# Minibinder design against Peptidase M29 aminopeptidase II

Target sequence: MKDFRLEKLASLLVNYSTKVKPGDFVFIMGQEVAIPWIKAVTREVLRVGGHPESLITSDEIEEEILKISTIEQLRENNFLMEQMMGKADVFLFGWGNSNVKGFSNIDPMRIQERQKGNKAWRKLYSGRTGTGDLRWCGTQFPTIADAQEAAMSLSEYEDFVYAAGLLDSEDPSARWEKINEEQNRWVRYLEGKKELYFRTTDTDLKVRVDGRRWISCAGTENFPDGEIFSTPLINGVDGHVRFTFPAIYKQRSVEDVRLEIKEGKIVKAHAAKGEDFLHSALDTDEGSRYFGEIAIGTNYGIKQFTSNTLFDEKIGGTFHMAAGDAPKETGGENESVIHWDMICDMRQGGEITADGECFYKDGAFITEVLKE

Starting binder sequence: RSPFRAFYQFFKQQMQRFMRAMLEEFEEDNEDNDDDNEDDDEEYEELMEQLDRMWDGFEKWFKELER

All structures and effects on binding were computed rather than measured, and may be mistaken.

## Contacts on both binder helices

R17->S + R53->H was predicted to leave affinity about unchanged and was not kept. On binder helix 1, serine gave up a salt bridge to target D146. On helix 2, histidine rested against target M109 instead of making a backbone hydrogen bond to Q112. Neither original contact seemed essential.

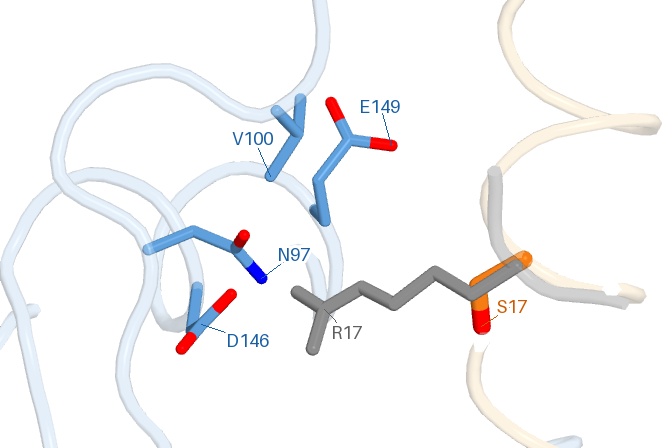
R17->S near target D146 and E149, with the old side chain gray, the new one orange and target residues blue. Here and below, any dashes link polar atoms that lie close in one sampled model; a bond that most other predictions lack is treated as absent in the text.

The design with L47->M + W61->Y was also expected to bind about as well as the parent sequence, which stayed in place. Binder position 47 made no lasting target contact either way. The smaller ring at 61 only grazed target R122, where tryptophan had packed.

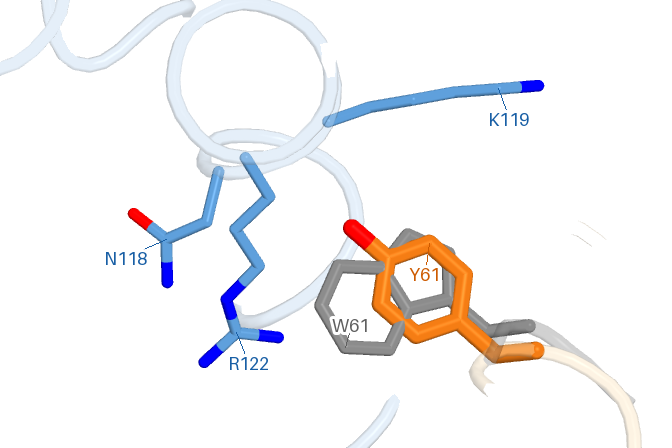
W61->Y beside target N118, K119 and R122.

## The first turns of helix 1

F7->Y + K12->I was expected to reduce affinity and was dropped. Binder F7 had nestled against target W121, Y125 and W136, while K12 had formed a salt bridge with target D341 and a hydrogen bond to the H339 backbone. Isoleucine can do neither, a plausible cost, but no reliable pose emerged to show it.

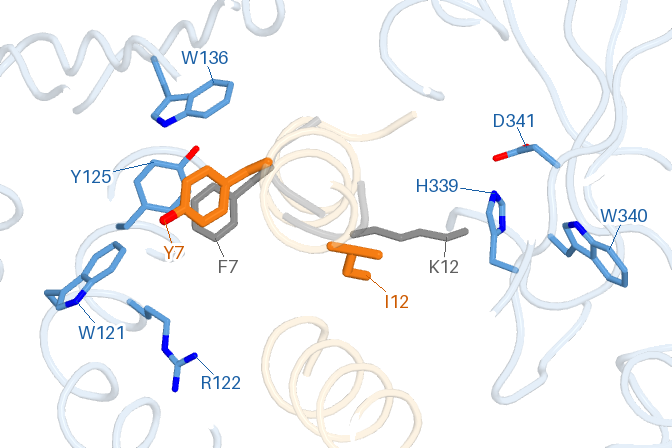
F7->Y + K12->I with target W121, Y125, W136, H339 and D341.

Weaker binding was predicted for A6->H + K63->T, which was set aside. Binder A6 had sat against target E221, where a ring might not fit. Threonine was probably too short, as well as uncharged, to replace binder K63's links to target D325 and S336. The new complex was too uncertain to tell which mattered.

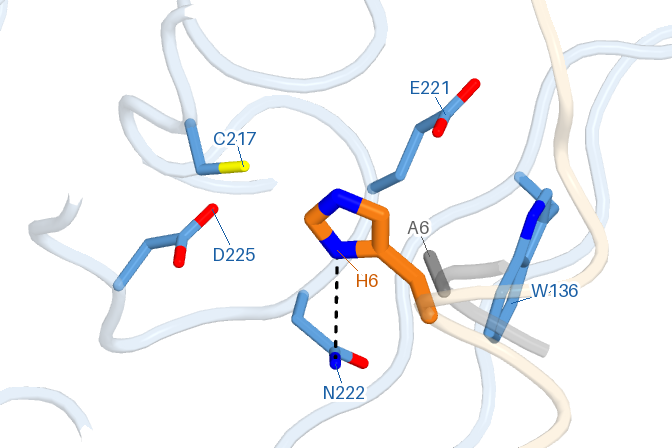
A6->H near target E221 and N222.

S2->A + R5->Y + Q50->N + D56->S was predicted to bind more weakly and went no further. It removed the charges behind binder R5's salt bridges to target E227 and E293 and binder D56's to target K250. Those losses seemed likelier causes than changes at binder S2 and Q50, which had touched target E329 and P108, though the new pose was unresolved.

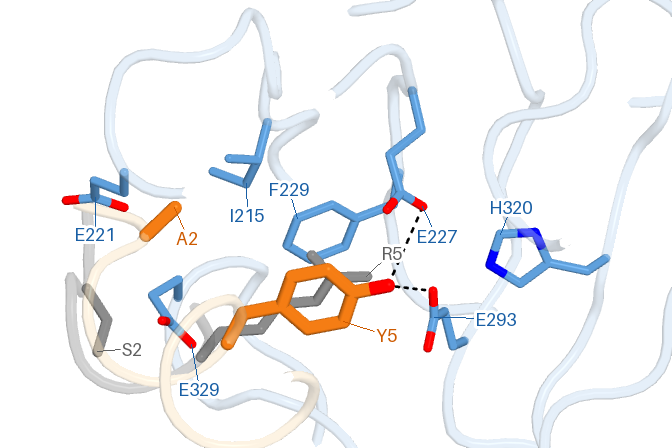
R5->Y and S2->A near target E227, F229, E293 and E329.

Little change in affinity was expected from F7->Q + Q14->R + M54->I + E59->K, so the parent sequence remained. Binder Q7 lost target W121 but still lay against Y125 and W136 and hydrogen-bonded to T129, suggesting that position 7 did not need a ring. Binder R14 and K59 settled against target W95 and V337, respectively, while I54 lost contact with target I111.

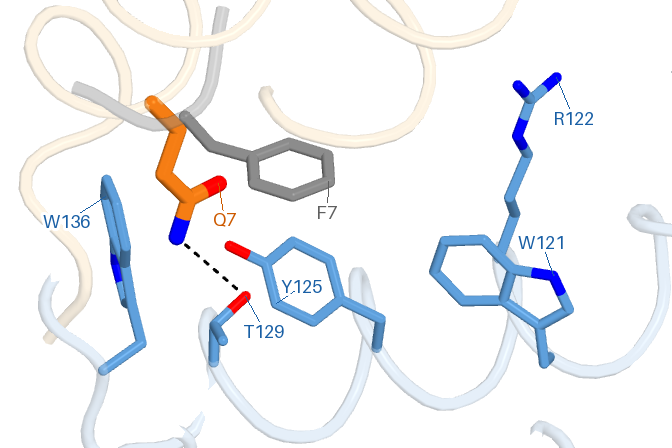
F7->Q among target W121, Y125, T129 and W136.

F10->R + K63->H was expected to reduce affinity and was discarded. Binder F10 had packed against target F93 and W95, a nonpolar setting likely to disfavor a charge. Binder position 63 again lost the lysine that paired with target D325. No dependable pose was available to separate these explanations.

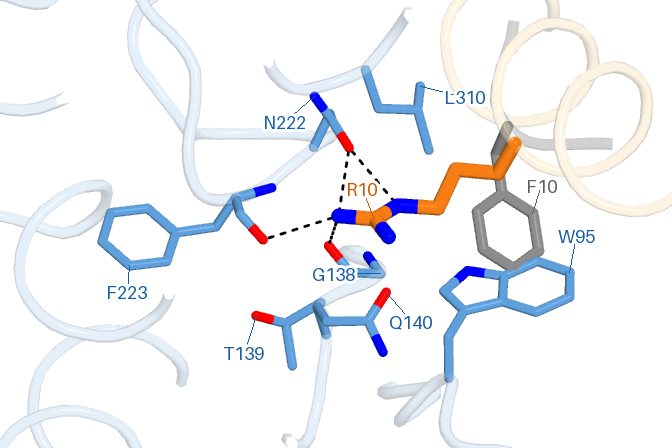
F10->R near target W95, G138, T139 and L310.

R5->M + M19->Q + R20->N + G57->L was predicted to bind far more weakly and was not kept. Methionine could not replace binder R5's charge beside target E227 and E293. Binder M19 and R20 had both leaned on target Q251, and G57 had no stable target contact. With the pose uncertain, the size of the drop went unexplained.

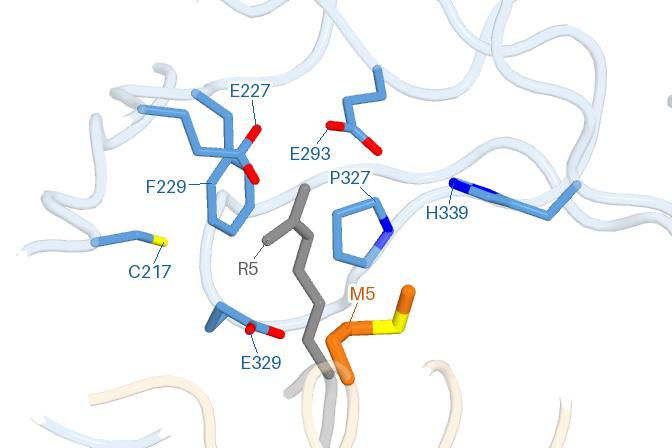
R5->M beside target E227, F229 and E293.

For A6->V + F10->M + R20->Y + E25->D, the prediction was weaker binding, and the parent sequence stood. The design added bulk against target E221, removed the ring beside target W95, and altered the side chains touching target Q251 and S104. It could not be placed reliably, so crowding and lost aromatic packing remained conjectures.

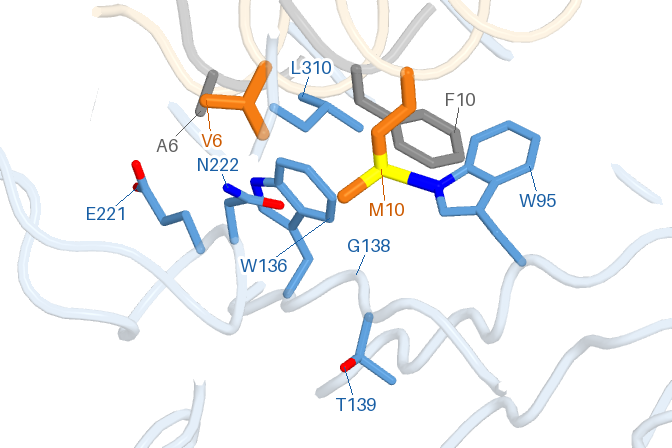
F10->M and A6->V near target W95, W136, E221 and N222.

## Around target Y125 and W136

F7->M + E25->I + E28->M + D56->N was expected to reduce affinity and was dropped without yielding a trustworthy pose. It stripped acidic groups from the binder, including those of E28 and D56, which had paired with target K101 and K250. Since position 7 had tolerated glutamine, the lost charges seemed more suspect than its methionine.

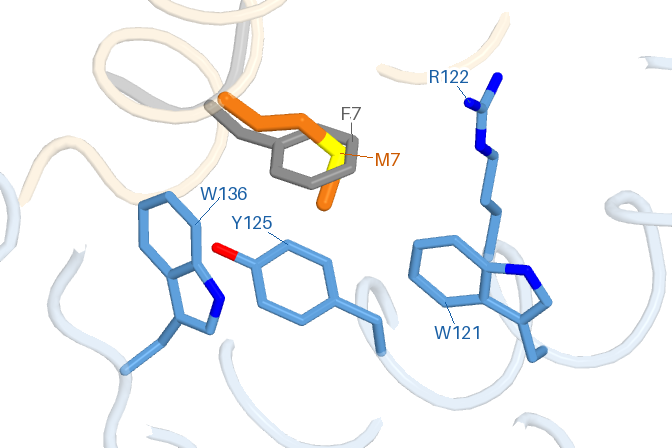
F7->M among target W121, R122, Y125 and W136.

P3->A + K12->R was predicted to bind more tightly and became the parent sequence. Binder P3 had rested on target T129 and G130. Alanine kept T129, packed against target W136 and made backbone hydrogen bonds to Y125 and W136, perhaps helped by an amide hydrogen that proline lacks. Binder R12 preserved the lysine's bonds to target D341 and H339 and added packing against H339. Either substitution could have supplied the gain.

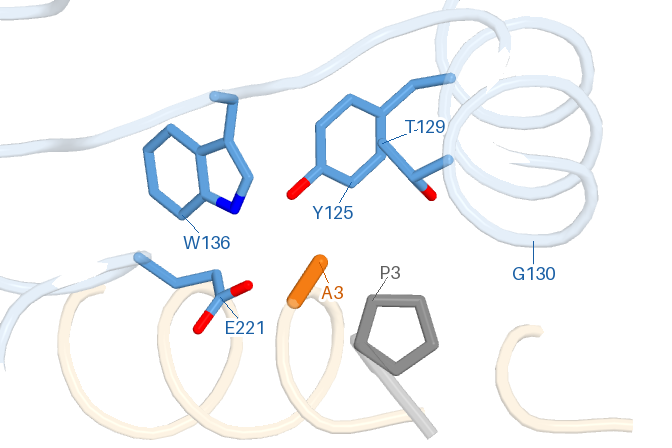
P3->A beside target Y125, T129, G130 and W136.

F7->M + F11->E + R17->L + R20->K was expected to enhance affinity and was carried forward. Flexible binder M7 kept the phenylalanine's aromatic neighbors and also reached target F91. Binder F11 had only brushed target R122, whereas glutamate formed a salt bridge with it and packed against W95. Binder L17 traded salt bridges for packing on target E149, with which binder K20 still paired. No substitution was isolated, but methionine at 7 evidently could work in a different combination.

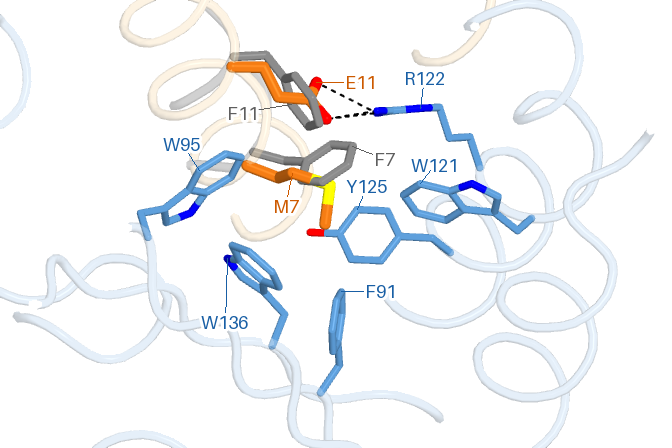
F7->M + F11->E with target F91, W95, W121, R122, Y125 and W136.

F4->Y + L17->M was predicted to bind more weakly than this parent sequence and was set aside. Binder Y4 kept target S126 but lost Y125, and binder M17 only skimmed target E149, where leucine had packed. Looser packing may have contributed, although the contacts did not establish a cause.

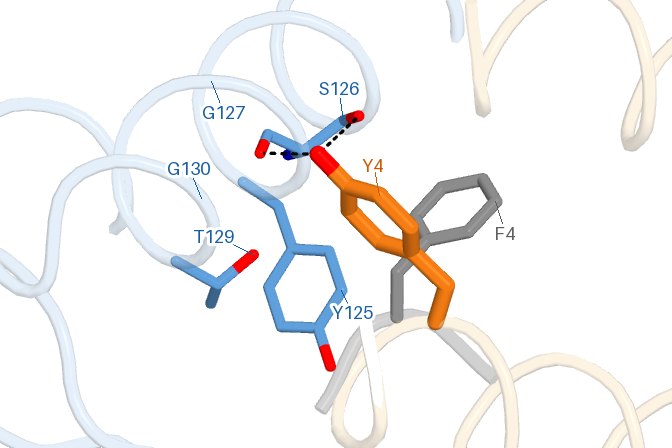
F4->Y beside target Y125 and S126.

## The tip of helix 1 and the face of helix 2

Tighter binding was predicted for S2->R + F18->I + M54->L + E59->R, which became the parent sequence. Where serine had hardly touched the target, binder R2 reached target I215 and formed a salt bridge with E221. Binder I18 kept target F103 but released I111, which binder L54 picked up alongside P108 and Q112. Binder R59 added a hydrogen bond to the target V337 backbone. The longer polar reach and rearranged nonpolar packing may both have helped.

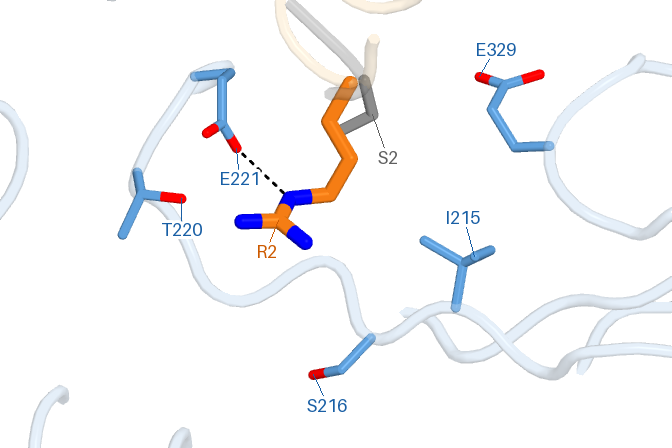
S2->R near target I215, E221 and E329.

F4->V + Q50->K was expected to enhance affinity and was adopted. Valine still touched target S126, as phenylalanine had. Binder Q50 had met only target P108, while lysine lay along D107, P108 and M109 and formed a salt bridge with D107. That charge pair was a plausible source of the gain, which came even though binder R2 lost its bridge to target E221.

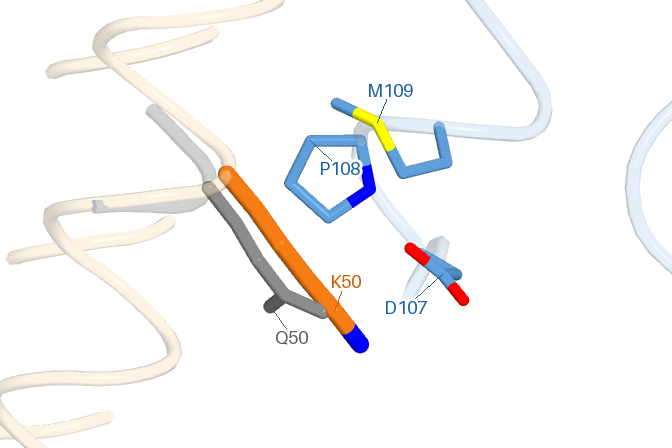
Q50->K against target D107, P108 and M109.

R53->N + R59->E was predicted to bind about as tightly as the parent sequence and was not kept. Binder N53 retained the backbone hydrogen bond to target Q112 but lost M109. By now binder R59 only grazed target V337 and its surroundings, which may explain why reversing its charge was tolerated.

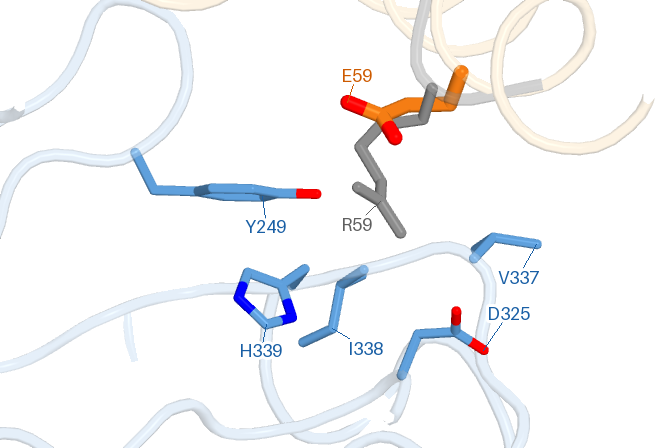
R59->E near target Y249, D325 and V337.

## What the target wants from a binder

The best design was the one that introduced F4->V + Q50->K. It had a confidently modelled interface and was predicted to bind far more tightly than the starting binder.

Final binder sequence: RRAVRAMYQFERQQMQLIMKAMLEEFEEDNEDNDDDNEDDDEEYEELMEKLDRLWDGFRKWFKELER

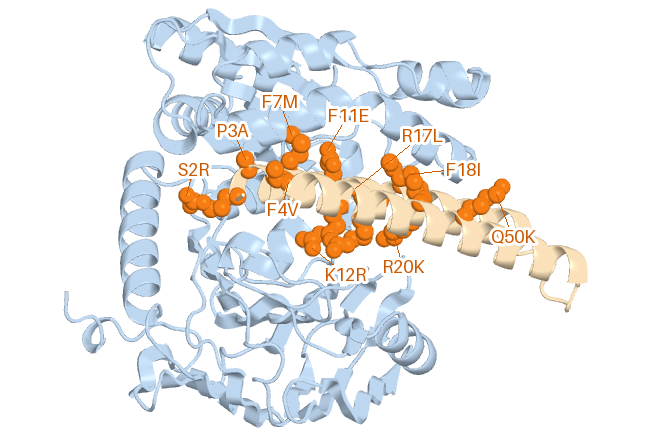
The final complex, with the target pale blue, the binder pale orange and side chains that differ from the start as orange spheres.

The predictions favored nonpolar packing along binder helix 1: methionine at 7 against target F91, W121, Y125 and W136, phenylalanine at 10 against W95 and L310, and alanine at 3 and 6. On helix 2, leucine at 54 suited target P108 and I111, while the untested W55 lay against target Y249.

They also favored complementary charges. Basic binder residues at 5, 12, 50 and 63 met target E227/E293, D341, D107 and D325, respectively. Acidic binder residues at 11, 28 and 56 met target R122, K101 and K250. Binder positions 53 and 59 appeared more permissive.

Because substitutions always came in groups, the warnings were tentative. The predictions favored avoiding larger side chains at binder position 6, loss of the ring at 10, and loss of charge at 5, 12, 56 or 63, since every design with one of those changes was expected to bind more weakly.